# Reading a Binder Interface on an MmcQ-like Protein

The target was an MmcQ-like protein from an unclassified *Phycicoccus*; the chain shown may be one domain of it.

Target sequence: MTGIEDVLRLGTELERSYPVHVRGRLKFRVGQIVYVAFSLDETIMGFAFPRDERAALVAGDPHTFSMPSASDLRFNWVHANLAALDPSEARELVVDAWRMVVPQKVSRAYDLTHPDGPG

The site was a patch of small residues (A55, A56, A59, G60) and L57, bordered by acids: E53, D61, D86, E89 and E92. Structures and outcomes alike came from a model's calculations; nothing here was measured.

The starting binder was an 87-residue minibinder that met the target through its helices 1 and 3.

Starting binder: SEKLERAKRYFLELLKTFAAQGIKMSFMDRVVEENREEINREVRRIVRGGSSLRGIRKGLYKYAMRVYEKAKREAREEGYLLSEEDQ

Modelled complex:
């Protein structure tokens, strides 16, 4: 369960990233684009993930990952069960989700200051 | 290592998911057991060769698909394909 604290830290620290609450649910945005969102009870994290790769992710770890709701199937989006999600993996997933919504220059600048990945 | 153990689990779960679509699980289990050493070597190679978790998972997916496709051909020859009623 320590993974949510790391995600919250990253969401406030990543460049151009900021938190908002929408109908009680915590989300992280860059500009107007949501790239991480929590369920109301904070047991599920939705995050940006390539639509054409998410079925493979779910197939390889169905206890942790699941498909989004029907209304979200058209988006680059997938769900994770936070209780099952390894903290180091959570950090990698959040950074990768953020990379999908920032310019490549911003993503690359992050790599220069984090050669060993998110910490 | 824990990273390697998680990768093995991911690989095996992919095979279970693929098998459920076309072949009897008992046959897939046999293929995995008979090829345990080769699978362990190849999974380790994929983990060591990957620079990111996402890249490692893509490699595991490709390898799992190859193992499944070979197993499916063998299952067809030996009568272990799922019937229409099993699907």
């Amino acid at each position: 369960m320590t993974g949510i604290e790391d995600v919250l830290r990253l969401g406030t620290e990543l460049e151009r990233s900021y938190p908002v609450h929408v109908r009680g649910r915590l989300k992280f945005r860059v500009g107007q684009i949501v790239y991480v969102a929590f369920s109301l009870d904070e047991t599920i994290m939705g995050f940006a993930f390539p639509r054409d790769e998410r079925a493979a992710l779910v197939a390889g770890d169905p206890h942790t990952f699941s498909m989004p709701s029907a209304s979200d199937l058209r988006f680059n989006w997938v769900h994770a069960n936070l209780a099952a999600l390894d903290p180091s993996e959570a950090r990698e997933l959040v950074v990768d989700a953020w990379r999908m919504v920032v310019p490549q220059k911003v993503s690359r600048a992050y790599d220069l200051t984090h050669p060993d990945g998110p910490g | 290592s824990e990273k390697l153990e998680r990768a093995k689990r991911y690989f095996l779960e992919l095979l279970k998911t693929f098998a459920a679509q076309g072949i009897k699980m008992s046959f897939m289990d046999r293929v995995v057991e008979e090829n345990r050493e080769e699978i362990n070597r190849e999974v380790r190679r994929i983990v060591r060769g990957g620079s990111s978790l996402r890249g490692i998972r893509k490699g595991l997916y490709k390898y799992a698909m190859r193992v499944y496709e070979k197993a499916k051909r063998e299952a067809r020859e030996e009568g272990y394909l799922l019937s229409e009623e099993d699907q």

In its modelled pose, binder helix 1 set R6 against D86 in a salt bridge, and Y10 and T17 hydrogen-bonded to the backbone of A56 and A59. E13 and L14 lay over G60 and its neighbors. On helix 3, L53 touched E89 and E92, R54 and K58 paired with E53, R57 paired with E89, and Y61 covered A56.

## Trial 1: R6->M, E13->R, R57->A, Y61->F

This trial combined R6->M and E13->R on helix 1 with R57->A and Y61->F on helix 3. The variant's predicted affinity for the target decreased greatly, and the starting design remained the current lead. R6 and R57 had formed salt bridges with D86 and E89, E13 had rested on G60 and P62, and Y61 on A56. The model found no reliable pose for the variant, so its new contacts are unknown. One likely factor is that methionine and alanine carry no charge to pair with those acids.

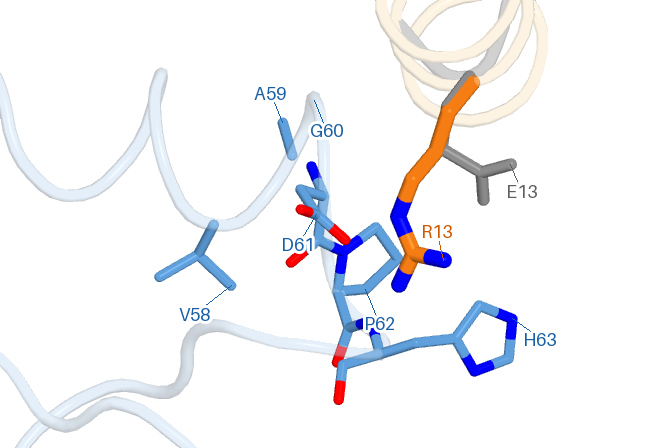
E13->R laid onto the earlier design's pose, near target residues A59, G60, D61 and P62, with the old side chain gray, the new one orange and the target blue. These views use one predicted model apiece and draw its polar contacts as dashes; the text counts only contacts that most of the models share.

## Trial 2: L14->Y, L53->D, R57->Y, K58->R

Here L14->Y changed helix 1, while L53->D, R57->Y and K58->R changed helix 3. Together they were predicted to render the binder far less potent than the current lead, which stayed in place. L14 had covered A59 and G60, L53 had touched E89 and E92, and R57 and K58 had paired with E89 and E53. No dependable pose emerged. K58->R kept its positive charge, but L53->D put a negative one beside two target acids, where repulsion may have hurt.

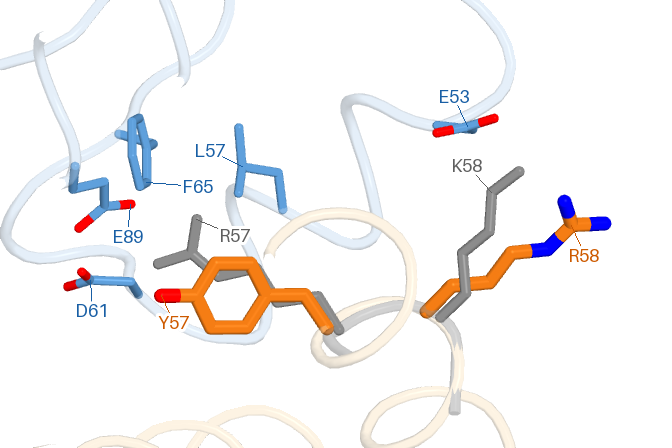
R57->Y and K58->R laid onto the earlier design's pose, near target residues E53, L57 and E89.

## Trial 3: R6->Y, E13->D, L14->V, R57->Q

Three edits fell on helix 1 (R6->Y, E13->D, L14->V) and one on helix 3 (R57->Q). Scored against the current lead, the variant drew a predicted verdict of strongly detrimental, and the lead was kept. E13->D and L14->V were modest trims of side chains lying near G60. R6->Y and R57->Q removed the charges facing D86 and E89, which may have mattered more. With no trustworthy pose, the four effects cannot be separated.

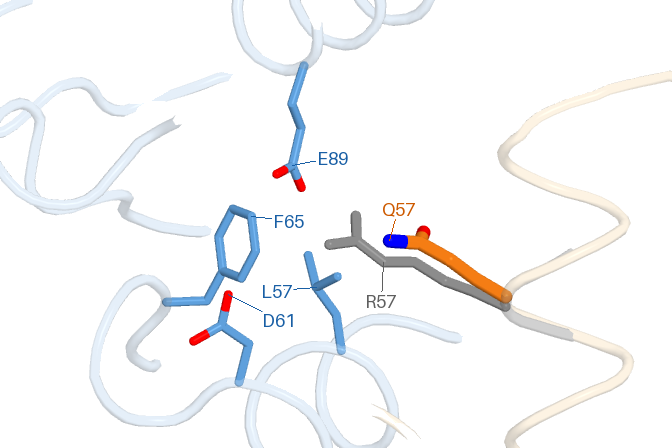
R57->Q laid onto the earlier design's pose, near target residues L57, D61 and E89.

## Trial 4: L14->Y, R54->V, K58->H, Y61->E

L14->Y on helix 1 joined R54->V, K58->H and Y61->E on helix 3. Relative to the current lead, the set was predicted to disfavor complex formation strongly, so it was not carried forward. R54 and K58 had both formed salt bridges with E53, L14 had covered A59 and G60, and Y61 had covered A56. The variant's pose was too uncertain to read. Valine cannot pair with E53, and histidine is usually a weaker positive charge than lysine, so lost charge pairing is a plausible cause.

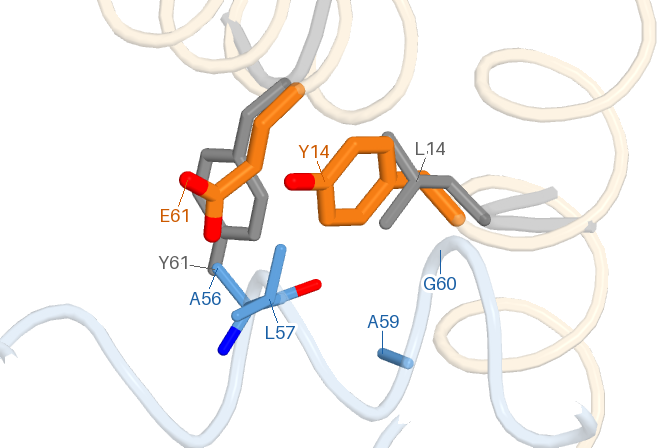
L14->Y and Y61->E laid onto the earlier design's pose, near target residues A56, L57, A59 and G60.

## Trial 5: N40->D, G50->N, L53->S, E78->N

Only L53->S, on helix 3, altered a residue touching the target; N40->D (helix 2), G50->N (a loop) and E78->N (helix 3) lay away from it. The variant's predicted affinity increased greatly, and it became the current lead. S53 kept its contact with E89 but lost E92. The pose also shifted: R6 exchanged its salt bridge with D86 for one with D61, and Y10 gave up its bond to the A56 backbone. Serine may suit an acidic neighbor better than leucine, but the contacts don't show which edit produced the gain.

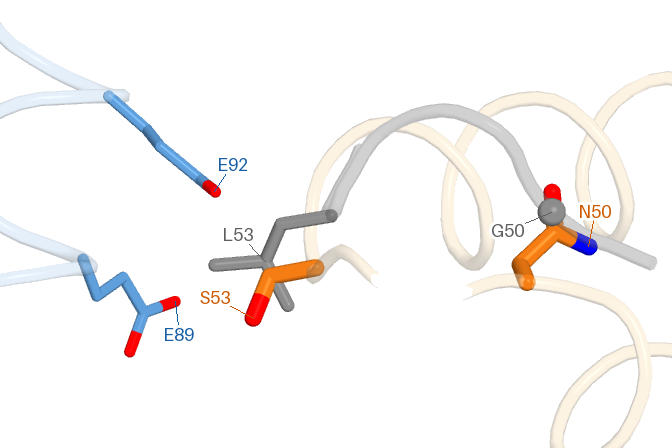
L53->S and G50->N, with target residues E89 and E92.

## Trial 6: R6->P, Y10->R, E13->G, L14->I

All four edits, R6->P, Y10->R, E13->G and L14->I, sat on helix 1. They were predicted to leave the binder far less potent than the current lead, which held. In the lead's shifted pose, R6 paired with D61, Y10 hydrogen-bonded to E53 and covered A56 and L57, E13 lay on A55, A56 and A59, and L14 touched E53 and A56. The model could not place the variant with confidence. Proline and glycine both tend to weaken helices, a probable problem for a helix carrying this much of the interface.

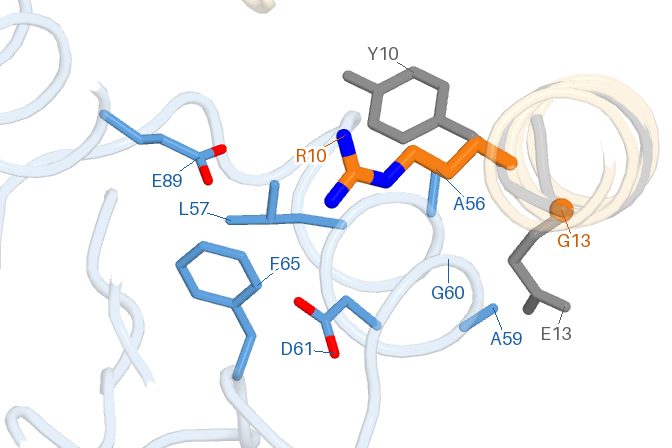
Y10->R and E13->G laid onto the earlier design's pose, near target residues A56, L57, A59 and G60.

## Trial 7: E13->R, L14->F, R54->K, R57->L

E13->R and L14->F changed helix 1; R54->K and R57->L changed helix 3. The predicted verdict was strongly detrimental, and the current lead stayed. E13 had lain over the alanines, L14 over E53 and A56. R54 had paired with D96 despite the like charge of R99 nearby, and R57 with E89. No firm pose was returned. R54->K preserved a positive charge, whereas R57->L left E89 without its partner, a possible cost.

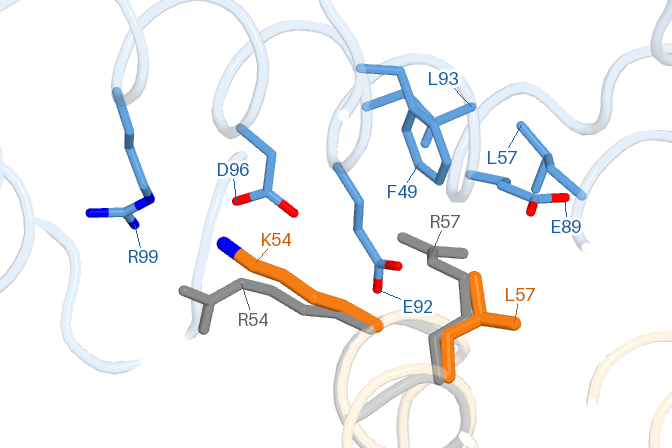
R54->K and R57->L laid onto the earlier design's pose, near target residues L57, E89, D96 and R99.

## Trial 8: R6->H, Y10->I, E13->V, S53->N

R6->H, Y10->I and E13->V altered helix 1, and S53->N altered helix 3. Compared with the current lead, this set was predicted to disfavor complex formation strongly, and the lead was retained. The edited residues had met D61, E53, the alanines and E89 respectively, but the variant's own contacts could not be resolved. Isoleucine is greasy enough for A56 and L57 yet cannot hydrogen-bond to E53, which may explain part of the loss.

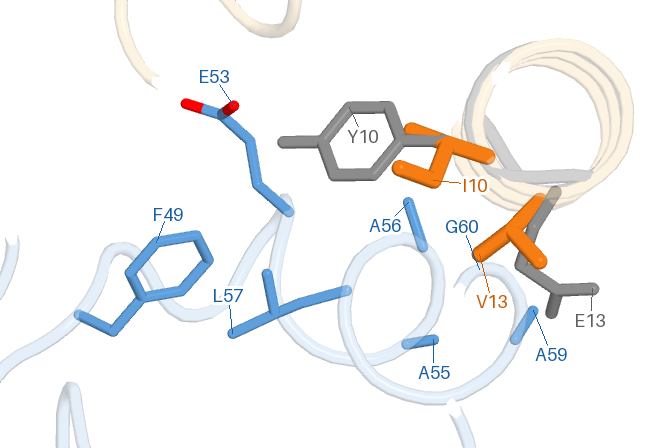
Y10->I and E13->V laid onto the earlier design's pose, near target residues E53, A55, A56 and L57.

## Trial 9: R6->K, Y10->F, S53->L, K70->E

R6->K and Y10->F sat on helix 1, S53->L and K70->E on helix 3. Predicted affinity decreased greatly, leaving the current lead unchanged. R6->K kept the charge facing D61, S53->L restored the starting residue beside E89, and K70 had no steady contact to lose. Y10->F kept the ring but removed the hydroxyl, and with it the side chain's hydrogen bond to E53. That is a reasonable suspect, though the pose was unresolved.

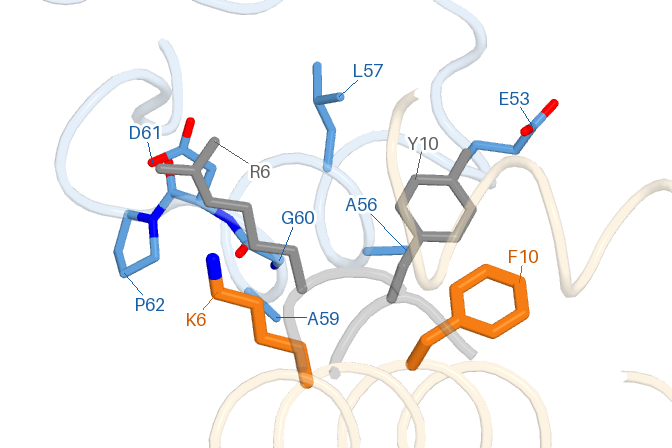
Y10->F and R6->K laid onto the earlier design's pose, near target residues E53, A56, L57 and D61.

## Trial 10: R6->K, Y10->F, T17->D, S53->L

This trial repeated R6->K, Y10->F and S53->L from trial 9 and added T17->D on helix 1, with K70 left alone. The variant was predicted to be far less potent than the current lead, which stood. T17 had made only slight contact with D52 and A55. Aspartate there would bring a negative charge near D52, probably unwelcome, but the three shared edits had already fared badly without it. Again, the pose was not dependable.

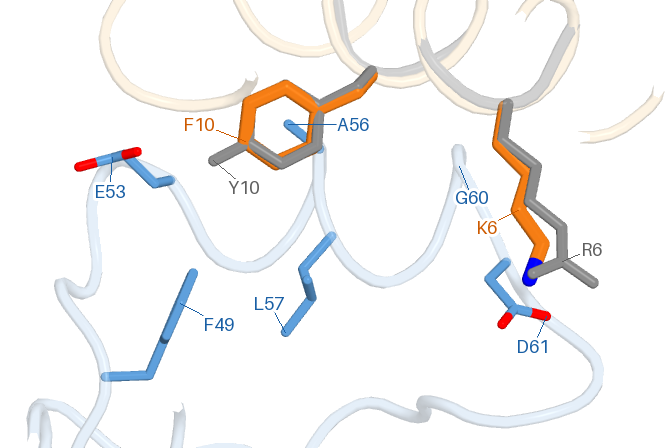
Y10->F and R6->K laid onto the earlier design's pose, near target residues E53, A56, L57 and D61.

## Trial 11: R9->D, Y10->F, S53->A, Y61->M

R9->D and Y10->F changed helix 1; S53->A and Y61->M changed helix 3. The computed verdict was strongly detrimental, and the current lead was kept. R9 had hydrogen-bonded to the backbone of A59 and G60, Y10 to E53, and Y61 to D52, while S53 touched E89. The variant had no reliable pose. Neither phenylalanine nor methionine can replace a tyrosine hydroxyl, so lost hydrogen bonds may have contributed.

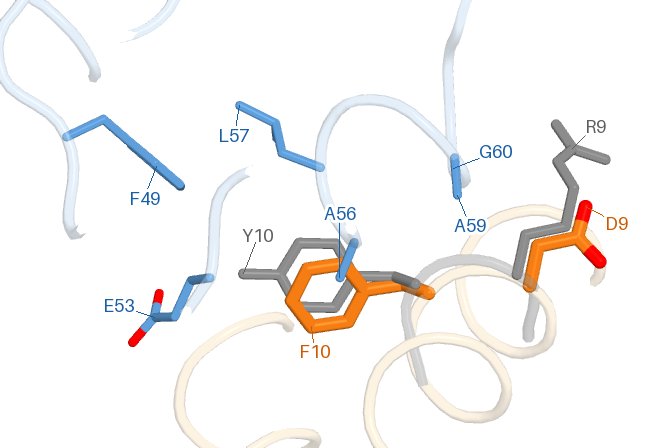
Y10->F and R9->D, near target residues E53, A56, L57, A59 and G60.

## Trial 12: Y10->F, L14->I, S53->A, R54->I

Y10->F and L14->I on helix 1 accompanied S53->A and R54->I on helix 3. The set was predicted to disfavor complex formation strongly relative to the current lead, which remained. This time the pose was readable. F10 still covered A56 and L57, I14 still touched E53 and A56, and A53 still touched E89. What disappeared was Y10's hydrogen bond to E53 and R54's salt bridge with D96; I54 lay on E92 and L93 instead. R57 even gained contact with L57. The losses were polar, which suggests that greasy contact alone did not suffice.

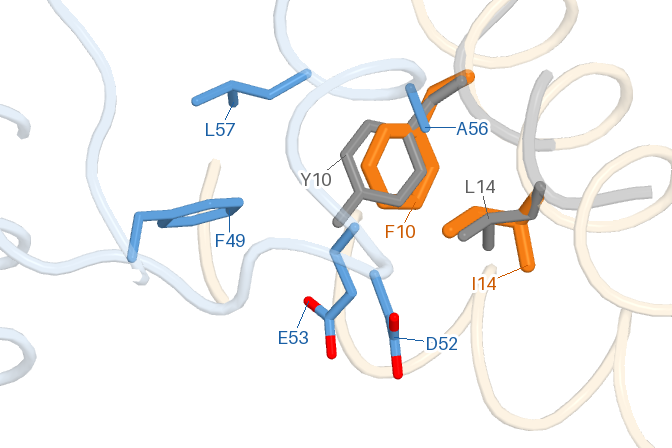
Y10->F and L14->I, near target residues D52, E53, A56 and L57.

## Trial 13: E13->L, S53->R, R57->K, Y61->F

E13->L lay on helix 1, with S53->R, R57->K and Y61->F on helix 3. Predicted affinity decreased greatly, and the current lead held. R57->K kept a positive charge for E89, and S53->R added another nearby, yet neither rescued the variant. Y61->F removed the hydroxyl that had bonded to D52, a possible cost, while E13->L replaced a charged residue over the alanines. The pose was too doubtful to say more.

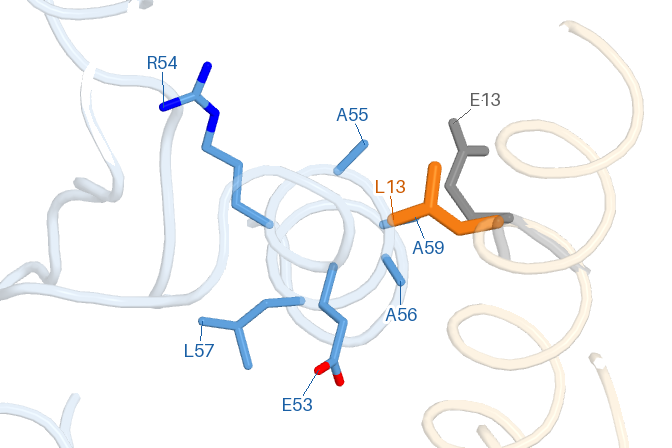
E13->L laid onto the earlier design's pose, near target residues A55, A56, L57 and A59.

## Trial 14: Y10->W, S53->N, R54->Q, Y61->F

Y10->W changed helix 1; S53->N, R54->Q and Y61->F changed helix 3. The binder was predicted to become far less potent than the current lead, which was retained. Y10->W kept an aromatic ring over A56 and L57 but made it bulkier, and S53->N stayed polar beside E89. R54->Q gave up the charge that had paired with D96, a likely handicap. No confident placement was available to test this.

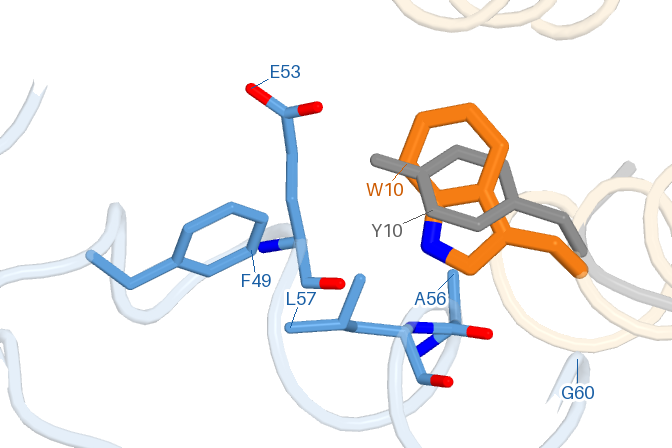
Y10->W laid onto the earlier design's pose, near target residues E53, A56, L57 and G60.

## Trial 15: E13->K, S53->N, R54->Y, R57->H

E13->K on helix 1 was combined with S53->N, R54->Y and R57->H on helix 3. The predicted verdict was strongly detrimental, so the current lead stayed. E13 had covered A55, A56 and A59, and S53 had touched E89. R54 and R57 had paired with D96 and E89; tyrosine is neutral and histidine usually only weakly charged, so both pairings were probably weakened. The variant's pose could not be trusted.

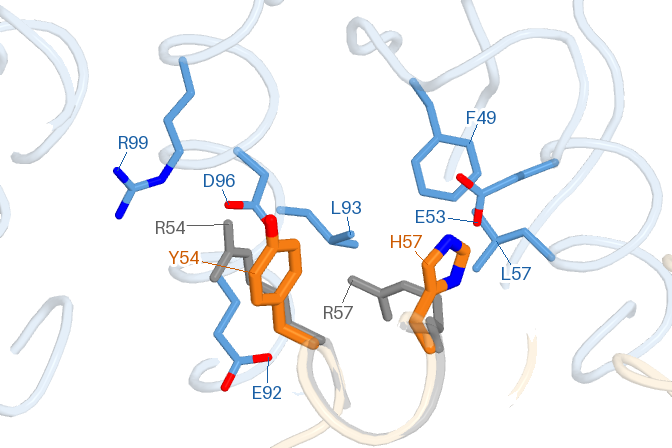
R54->Y and R57->H laid onto the earlier design's pose, near target residues E89's neighbor E92, L57, D96 and R99.

## Trial 16: R9->I, R44->E, M65->K, E85->D

R9->I changed helix 1 at the interface; R44->E (helix 2), M65->K (helix 3) and E85->D (a loop) had no steady target contact before or after. Relative to the current lead, the set was predicted to favor complex formation, a plain gain, and it became the new lead. I9 still covered A59 and G60, though R9's hydrogen bonds to their backbone were gone. R6 kept its salt bridge with D61 but lost some contact there. A greasy side chain may suit this small, uncharged surface, though the other three edits could have contributed.

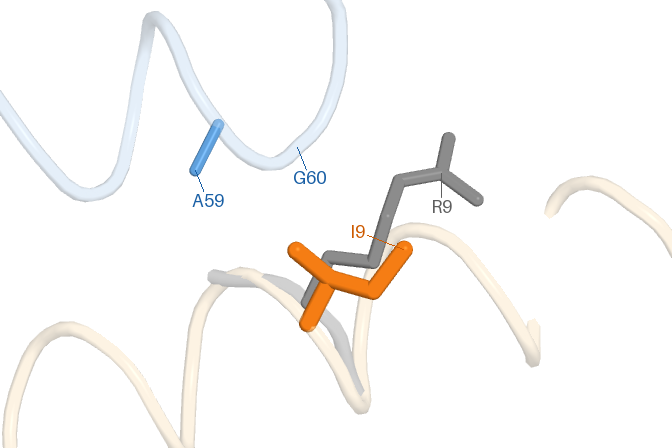
R9->I, with target residues A59 and G60.

## Trial 17: I9->V, L14->F, R54->V, Y61->M

I9->V and L14->F edited helix 1, R54->V and Y61->M helix 3. Predicted affinity decreased greatly, and the current lead stayed. I9 had covered A59 and G60, L14 had touched E53 and A56, and Y61 had touched E53. R54 had paired with D96 through its side chain, while its backbone hydrogen-bonded to E92. Valine cannot supply that charge, a plausible reason for the drop, but no firm pose showed what replaced it.

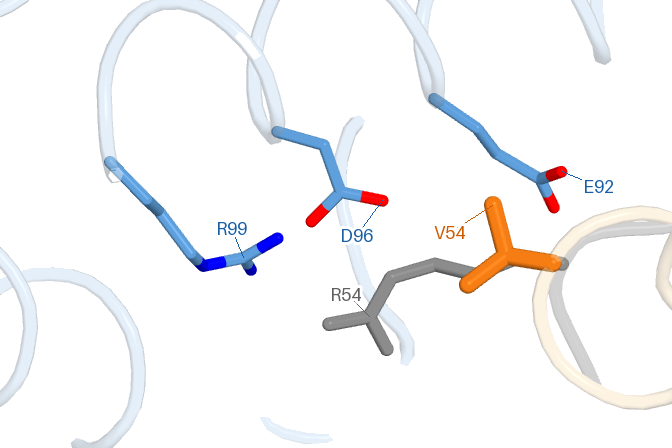
R54->V laid onto the earlier design's pose, near target residues E92, D96 and R99.

## Trial 18: I9->L, Y10->F, S52->A, Y61->I

I9->L and Y10->F sat on helix 1, S52->A in the loop before helix 3, and Y61->I on helix 3. The variant was predicted to be far less potent than the current lead, which was kept. The model did give a pose, and it had shifted. L9 only grazed G60, F10 met L57 and G60 without the bond to E53, and I61 moved from E53 to A56. A52 kept its predecessor's faint contact with E92. R6 swung back to D86, and E13 left A55 and A56 for G60. Loss of the tyrosine hydroxyl may have helped loosen the arrangement.

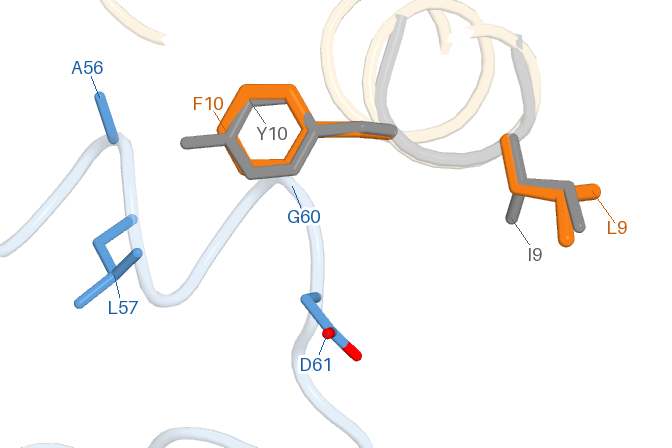
Y10->F and I9->L, with the old binder laid onto the new pose, near target residues A56, L57, G60 and D61.

## Trial 19: R6->D, Y10->P, E13->L, Y61->W

R6->D, Y10->P and E13->L altered helix 1, and Y61->W altered helix 3. The predicted verdict was strongly detrimental, and the current lead was unchanged. R6 had paired with D61, Y10 had bonded to E53, E13 had covered the alanines, and Y61 had touched E53. R6->D would set like charges against each other at D61, and proline tends to disrupt a helix; either could have hurt. The pose was unreliable.

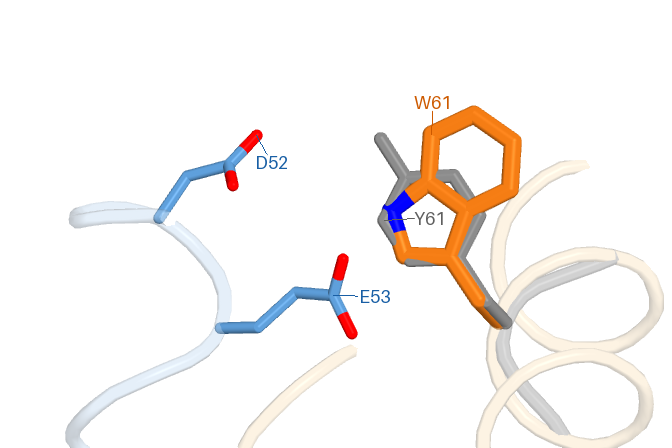
Y61->W laid onto the earlier design's pose, near target residues D52 and E53.

## The best design

The overall best was the variant from trial 16, carrying the edits of trials 5 and 16 and predicted to bind far better than the start.

Final binder: SEKLERAKIYFLELLKTFAAQGIKMSFMDRVVEENREEIDREVERIVRGNSSSRGIRKGLYKYAKRVYEKAKREARENGYLLSEDDQ

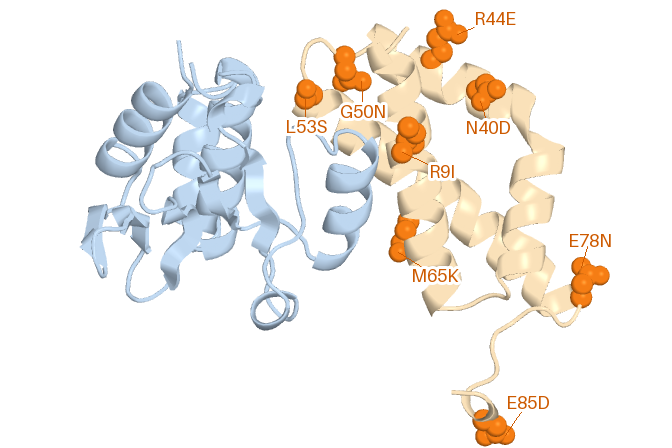
The whole final complex, with the target pale blue, the binder pale orange and the side chains that differ from the start shown as orange spheres.

## What this target wants from a binder

The predictions favor a helix 1 that lays a mixed surface over the small-residue patch. Position 9 did best as isoleucine on A59 and G60; aspartate, valine and leucine all appeared in losing sets. Position 10 favors tyrosine, which covers A56 and L57 and also bonds to E53. Every replacement there, including phenylalanine in five trials, came with a large predicted loss, though never alone. E13 and L14 are best left as they are, since no substitute at either was carried forward.

Around the patch, the predictions favor arginine facing the acids: R6 toward D61, R54 toward D96 and R57 toward E89. Neutral or negative replacements all sat in losing sets. So did lysine at each position, so charge alone may not be enough. Serine at position 53 accompanied the largest gain, and Y61 is worth keeping beside E53.

What to avoid is added negative charge facing the target's acids, proline or glycine within helix 1, and trading polar partners for purely greasy ones. Because edits always came in fours, these remain leanings, best tested one change at a time.